Biochemist: The target is a MobA-like protein from Catenovulum, possibly just one domain of it: MKIAAVIMAAGQSSRFKDCKHLAQIGESCLLRLVYKSLQQTNIDDIYIITGHWHQQISQYFAQHTNQHINILYNPNWQAGIGNSIAFAVSKLTDKYNAILITLADQVAITGAEYQQLLDTFTNQQADISCAQYNHTKGVPAIFRHTTFAELCKLAGDKGAKKLLNSRQFNSVTCTLDSAAIDIDTQQQLRQYLAHKMG
The starting binder is a nanobody, numbered sequentially along its chain: QVQLVESGGGSAQPGGSLRLSCAVSGSIDRVLVAGWFRQAPGKQRELVARIIGKDSFTNYADSVKGRFTISRDNGWNTVYLQSNSLKPEDSAVYYCNVVALPRGLPNAAEYWGQGTQVTVSS

Predicted starting complex, target first:
């Protein structure tokens, strides 16, 4: 079983007024913290899907690490997150049995919590293993190759939510309350850091 | 552009076999997923079999497991459905389906053939 993680970082982040994914936290940024949390797992490979801020994200990692970082630019990022997921999956279908999808701003999710999601997936025969929080299903979620045809057809502003609720696929949930933490503004980021660091 | 042409349909007796073929042509960078769907009169189209990626992961509908085998050539130019131990319930129009990256475009698209009739006598 070979599993890739895909960090969705293609959006414009207009409410943040800058590239939210590169918002600074100590000597790091939101996107790098998510990347580091995934690195603490047994995931096989990690990909970053870029769009609006592609050049800035690429330059950031070139300046802050000597490691090769898999960055995939989606030129159609304006068509929405569904399009960006479809783009990412279409590039990876030949290489992986499953794909973990997560967001660039989900910094509250720890490496141990990502590993818990991976363990739930590998111990089950389900098509999808997804986070559950606040009585809602969402990302991060792991999609088995049985779902790739439908993922490749995603479009618009809806993410994989349609598949998470579909009767076509068997799904299991993993409770991850940290996935509910939403960081859309600089103030929310400061409040989050003050609470966790504090 | 991308065209799918099915062949190999026809009539069979119960217990017989048919081999369906789907010729895939056009300006394609890479085929991601290929499959066969079927639709009987008055029923919804249903998945029969699917083959995914170069490692050829396969999925089958429960109603055809052990009787039908999906395969492809190395270049994805032809996708096959070997249909053994046919039953009257297998009578339907069979459609080839491909999800592929068209040459020069960043996103995959879905393509359908026009269908080939399979009729198994009752």
């Amino acid at each position: 079983m070979k599993i890739a993680a895909v960090i969705m970082a293609a959006g414009q982040s207009s409410r943040f007024k800058d590239c939210k994914h590169l918002a600074q936290i100590g000597e790091s940024c939101l996107l790098r913290l998510v990347y580091k949390s995934l690195q603490q797992t047994n995931i096989d490979d990690i990909y970053i899907i870029t769009g609006h801020w592609h050049q800035q994200i690429s330059q950031y990692f070139a300046q802050h690490t000597n490691q090769h970082i898999n960055i995939l630019y989606n030129p159609n990022w304006q068509a929405g997150i569904g399009n960006s997921i479809a783009f990412a999956v279409s590039k990876l279908t030949d290489k992986y049995n499953a794909i973990l999808i997560t967001l660039a701003d989900q910094v509250a999710i720890t490496g141990a919590e990502y590993q818990q999601l991976l363990d739930t997936f590998t111990n089950q025969q389900a098509d999808i293993s997804c986070a559950q929080y606040n009585h809602t299903k969402g990302v991060p979620a792991i999609f088995r190759h049985t779902t790739f045809a439908e993922l490749c057809k995603l479009a618009g502003d809806k993410g994989a939510k349609k598949l998470l609720n579909s009767r076509q696929f068997n799904s299991v949930t993993c409770t991850l309350d940290s996935a509910a933490i939403d960081i859309d503004t600089q103030q929310q980021l400061r409040q989050y850091l003050a609470h966790k660091m504090g | 552009q991308v065209q799918l042409v099915e062949s190999g349909g026809g009539s069979a007796q119960p217990g017989g076999s048919l081999r369906l073929s789907c010729a895939v042509s056009g300006s394609i960078d890479r085929v991601l997923v290929a499959g066969w769907f079927r639709q009987a009169p008055g029923k919804q189209r249903e998945l029969v079999a699917r083959i995914i990626g170069k490692d050829s992961f396969t999925n089958y509908a429960d109603s055809v497991k052990g009787r039908f085998t999906i395969s492809r050539d190395n270049g994805w130019n032809t996708v096959y459905l070997q249909s053994n131990s046919l039953k009257p319930e297998d009578s339907a129009v069979y459609y080839c389906n491909v999800v592929a990256l068209p040459r020069g475009l960043p996103n995959a698209a879905e393509y359908w053939g026009q269908g080939t009739q399979v009729t198994v006598s009752s």
How does it sit?

Structural biologist: All three CDRs meet a patch of helices and loops. The binder's CDR1 reaches the target's Ser90, Asp94 and Ala149. CDR2 lies against Asp94, Asn97, His145 and Ala149, and CDR3 meets Pro75, Asn76, Asn83, Phe87 and Lys153. Every structure and binding effect here is computed, not measured.

Biochemist: Each round makes one mutation in the incumbent, the best design so far. The binder's Pro106, in CDR3, rests against the target's Pro75 and Phe87. What would you expect P106V to do to binding?

Structural biologist: Probably strengthen it, so this becomes the incumbent. Valine keeps both contacts and may suit that nonpolar spot while freeing the backbone. Elsewhere, the binder's Ile52 gains contact with the target's Phe148, and its Arg30 stops packing against Asp94.

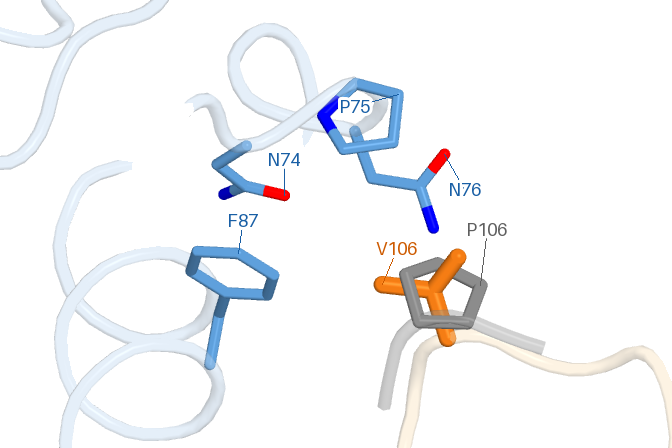
P106V beside the target's Pro75, Asn76 and Phe87, with the old side chain gray, the new one orange and target residues blue. Throughout, dashed lines are the polar contacts of just the one model drawn; the text goes by what most predictions agree on, which may be fewer bonds.

Biochemist: Leu32, in the binder's CDR1, leans on the target's Ser90. Does the L32A variant lose affinity?

Structural biologist: Yes, predicted affinity falls sharply, and no reliable binding arrangement emerges. Alanine is probably too small to fill leucine's place.

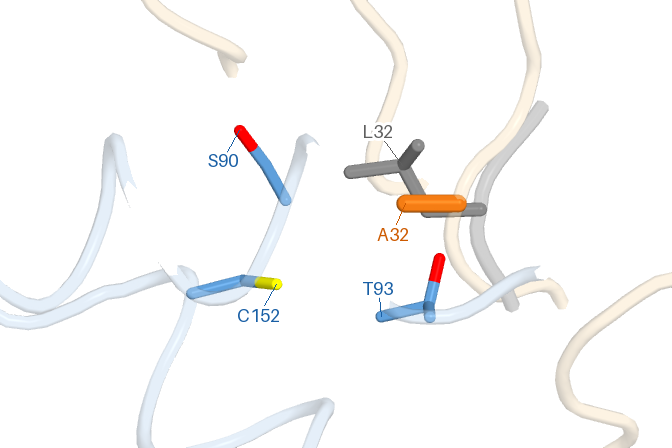
L32A with the target's Ser90, Thr93 and Cys152.

Biochemist: The binder's Asn107, in CDR3, hydrogen-bonds to the target's Asn83. Does N107S make binding less effective?

Structural biologist: Yes, far less in the prediction, which cannot place the binder with confidence. Serine can hydrogen-bond too, but presumably lacks the amide's reach.

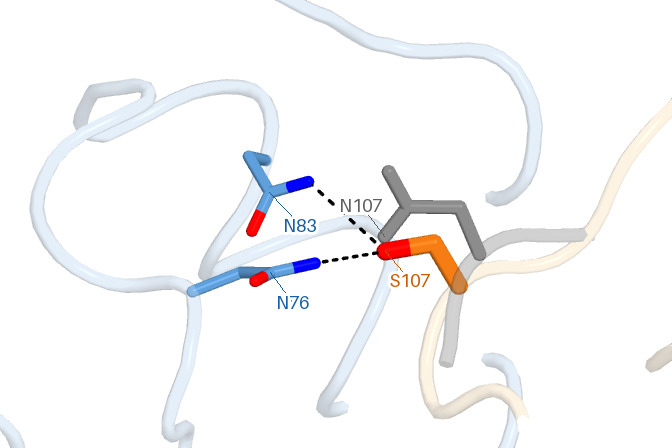
N107S with the target's Asn76 and Asn83.

Biochemist: Next door, the binder's Ala108 only grazes the target's Cys152. Good or bad for binding: A108P?

Structural biologist: Good, as modelled, and it joins P106V in the incumbent. Proline nestles against the target's Ala86, Ser90 and Cys152, likely filling space and stiffening the loop. The binder's Leu101 now touches Ser90 and its Asn107 bonds to the backbone of Asn83, though Ile52 leaves Phe148.

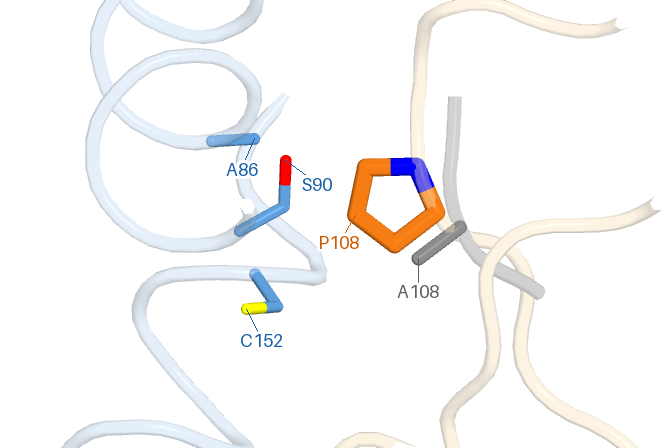
A108P with the target's Ala86, Ser90 and Cys152.

Biochemist: In CDR1, the binder's Arg30 hydrogen-bonds to the backbone of the target's Ser90 and forms a salt bridge with Asp94. What should R30N do?

Structural biologist: Probably weaken binding greatly; no dependable complex is predicted. Asparagine is neutral and shorter, so it cannot form the salt bridge and may not reach that backbone.

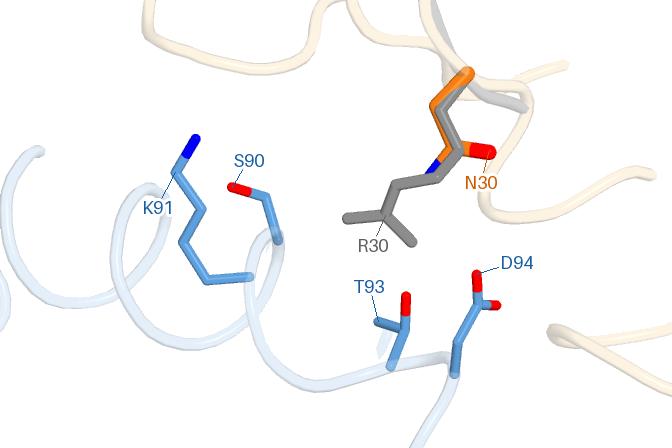
R30N, laid onto the incumbent's pose, with the target's Ser90 and Asp94.

Biochemist: The binder's Asn59, in CDR2, sits against the target's Thr146. Does N59D cost affinity?

Structural biologist: Yes, the predicted loss is large, and the binder's placement becomes uncertain. That contact alone doesn't explain it. Since the shape hardly changes, the negative charge may be unwelcome here.

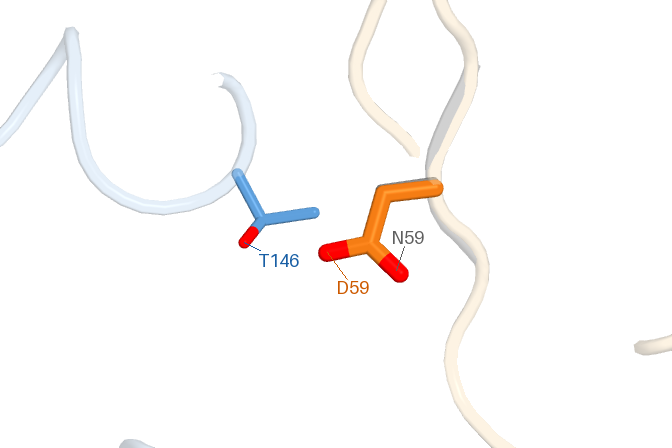
N59D, laid onto the incumbent's pose, with the target's Thr146.

Biochemist: Back to the binder's Arg30, which holds the target's Ser90 and Asp94. Does R30K make it a less effective binder?

Structural biologist: Yes, less effective by prediction, though the drop is smaller than with asparagine. Lysine keeps the salt bridge to Asp94 but loses the backbone hydrogen bond to Ser90. Arginine's broad, forked tip seems able to serve both partners at once.

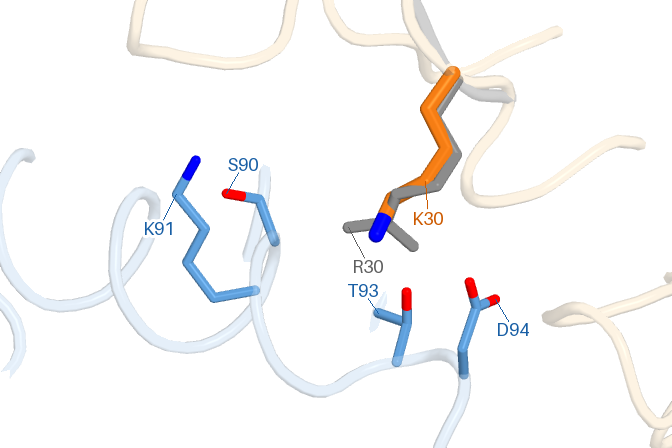
R30K with the target's Ser90 and Asp94.

Biochemist: The binder's Leu32 still rests on the target's Ser90. Is L32V good or bad?

Structural biologist: Very bad for computed binding. Valine touches the target's Ser90, Thr93 and Cys152, but the binder's Arg50 leaves Ala149, Leu101 leaves Ser90, and Lys54 loses its backbone hydrogen bond to Asp94. The shorter side chain may reseat the binder, so new local contacts come at a cost elsewhere.

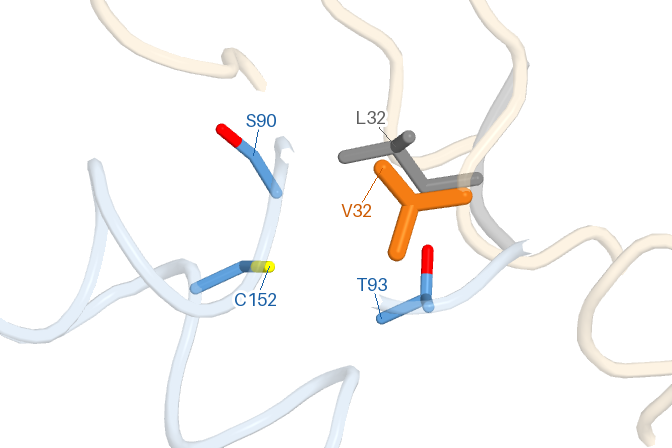
L32V with the target's Ser90, Thr93 and Cys152.

Biochemist: The binder's Pro108 lies against the target's Ala86, Ser90 and Cys152. What do you expect from P108F?

Structural biologist: Probably much weaker binding, with no trustworthy fit to inspect. A space that takes alanine or proline may be too tight for an aromatic ring, and proline's rigidity goes too.

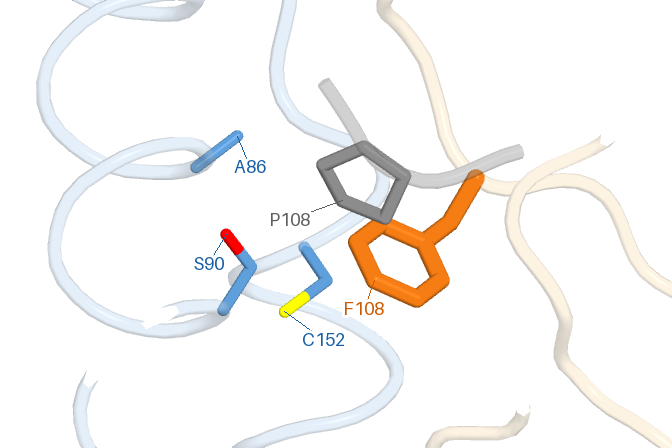
P108F with the target's Ala86, Ser90 and Cys152.

Biochemist: Does affinity fall with R30A, replacing the binder's arginine that links the target's Ser90 and Asp94?

Structural biologist: Yes, steeply in the prediction, which settles on no convincing complex. A methyl group can supply neither the charge nor the hydrogen bond, the likely cause.

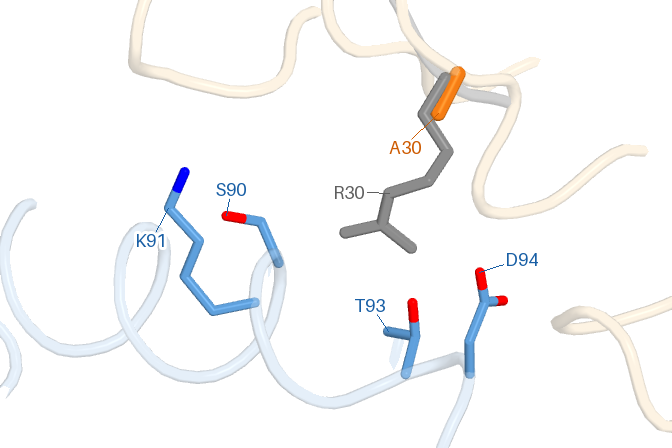
R30A, laid onto the incumbent's pose, with the target's Ser90 and Asp94.

Biochemist: The binder's Asp55, in CDR2, has no consistent contact with the target. Does D55R make binding less effective?

Structural biologist: No, it is predicted to be more effective, and the incumbent takes it on. Arginine lies along the target's Lys95 and hydrogen-bonds to its backbone and to Asn97, while the binder's Val106 adds contact with Asn76. Longer reach probably helps, as may removing a negative charge near the target's Asp94.

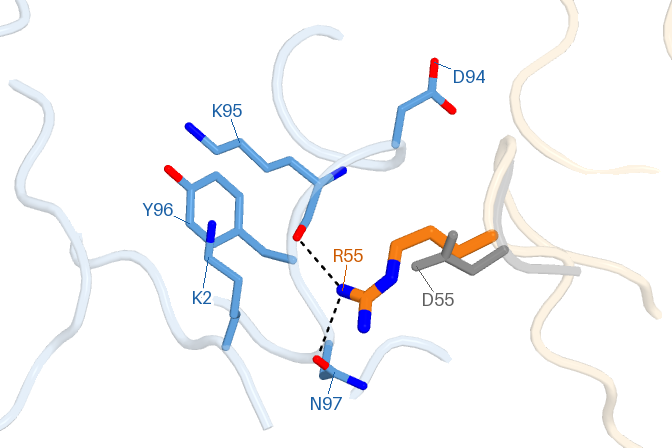
D55R with the target's Asp94, Lys95 and Asn97.

Biochemist: The binder's Asn107 now hydrogen-bonds to the target's Asn76 and Asn83. Good or bad: N107G?

Structural biologist: Bad, by a wide predicted margin. Glycine makes no lasting contact with the target and may loosen the loop. Together with the serine result, this suggests the amide matters.

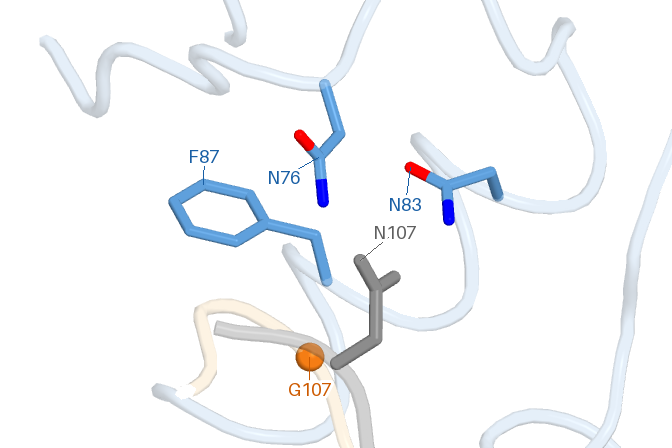
N107G with the target's Asn76, Asn83 and Phe87.

Biochemist: Val99, in the binder's CDR3, just brushes the target's Ala149 and Cys152. What is V99I likely to do?

Structural biologist: Probably strengthen binding, and it is carried forward. Isoleucine packs against the target's Ala149 and Lys153. Its extra carbon seems to close a gap while keeping valine's branching near the backbone.

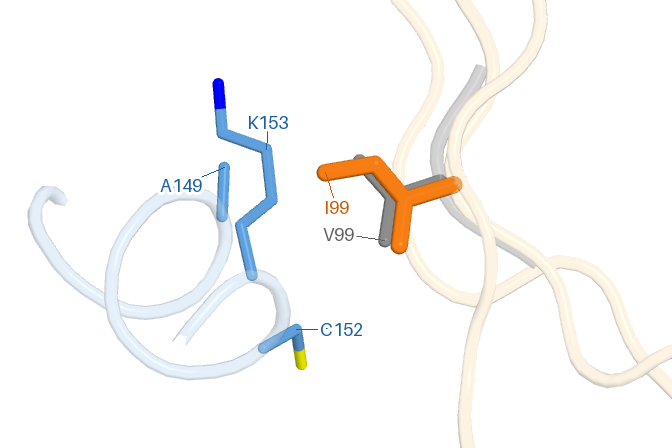
V99I with the target's Ala149, Cys152 and Lys153.

Biochemist: The binder's Phe57, in CDR2, covers the target's Asn97 and His145. Does the F57S variant lose affinity?

Structural biologist: Yes, a great deal, as computed. Serine touches only His145, and the binder's Arg55 loses its hydrogen bond to Asn97. The ring probably both covers this surface and supports that neighbor.

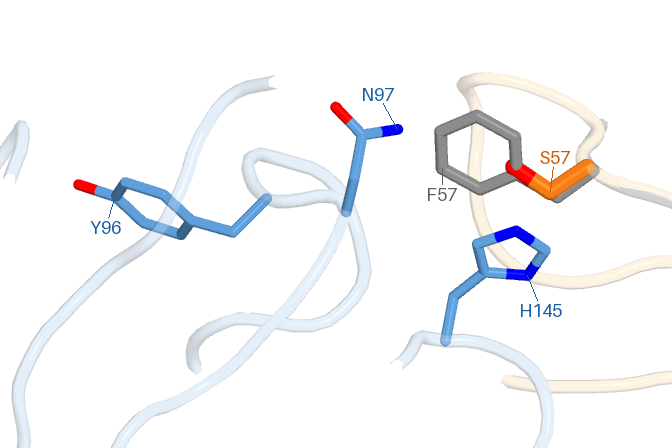
F57S with the target's Tyr96, Asn97 and His145.

Biochemist: The binder's Ile99 contacts the target's Ala149 and Lys153. Is binding less effective with I99L?

Structural biologist: Yes, far less, according to the prediction. Leucine keeps Lys153 but trades Ala149 for Cys152. The binder's Pro108 also leaves the target's Ala86, and its Glu110 stops packing on Lys153. Leucine is the same size but branches farther out, which may disturb the rest of CDR3.

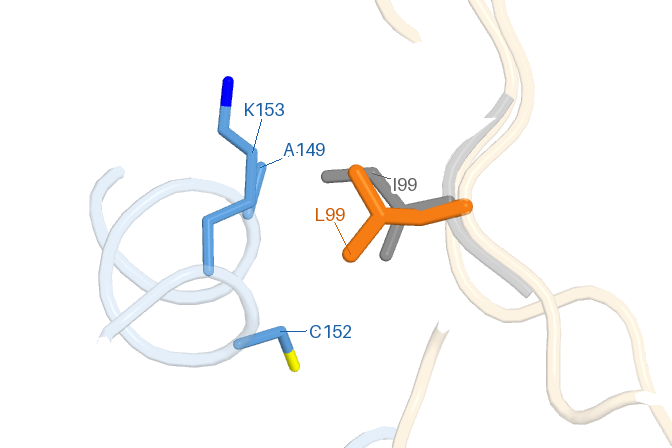
I99L with the target's Ala149, Cys152 and Lys153.

Biochemist: And R30L, where the binder's arginine bonds to the target's Ser90 and Asp94: good or bad?

Structural biologist: Very bad, by prediction, with no credible placement of the binder. Leucine offers bulk without charge or hydrogen bonding, so filling the space apparently isn't enough.

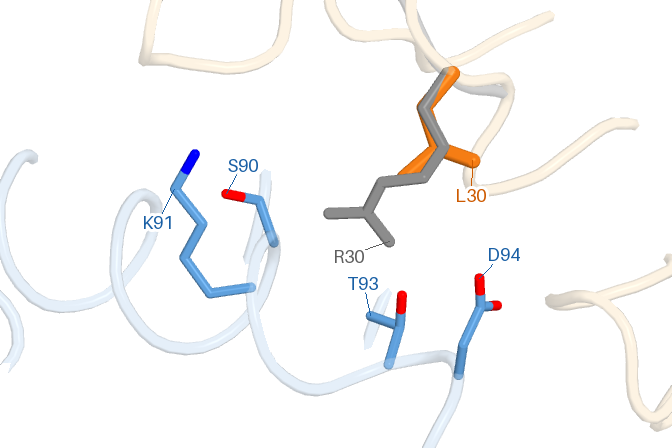
R30L, laid onto the incumbent's pose, with the target's Ser90 and Asp94.

Biochemist: Which design comes out best overall?

Structural biologist: The one carrying D55R, V99I, P106V and A108P. It is predicted to bind far better than the start, with a confidently modelled interface. Its sequence is: QVQLVESGGGSAQPGGSLRLSCAVSGSIDRVLVAGWFRQAPGKQRELVARIIGKRSFTNYADSVKGRFTISRDNGWNTVYLQSNSLKPEDSAVYYCNVIALPRGLVNPAEYWGQGTQVTVSS

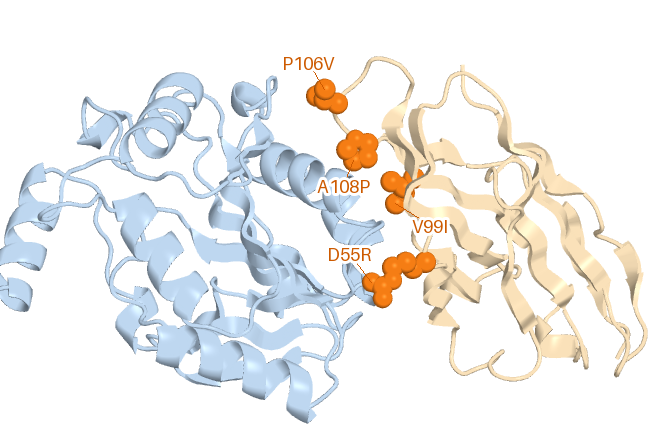
The final complex, with the target pale blue, the binder pale orange and side chains that differ from the start as orange spheres.

Biochemist: What does this target want from a binder?

Structural biologist: The predictions favor polar side chains with enough reach: the binder's Arg30 for the target's Ser90 backbone and Asp94, Arg55 for the Lys95 backbone and Asn97, and Asn107 for Asn76 and Asn83.

They also favor closely fitted nonpolar ones: the binder's Leu32 on the target's Ser90, Phe57 over Asn97 and His145, Ile99 against Ala149 and Lys153, Val106 on Pro75 and Phe87, and Pro108 among Ala86, Ser90 and Cys152. Salt bridges from the binder's Arg50 to Glu150 and its Glu110 to Lys153 appear too, though neither is tested, and Arg50 lies near the like-charged Lys153.

They argue against removing the positive charge at binder position 30, shrinking 32, 57 or 107, or putting aspartate at 59 or a bulky aromatic at 108. Even conservative swaps, such as lysine at 30 or leucine at 99, are predicted to cost binding.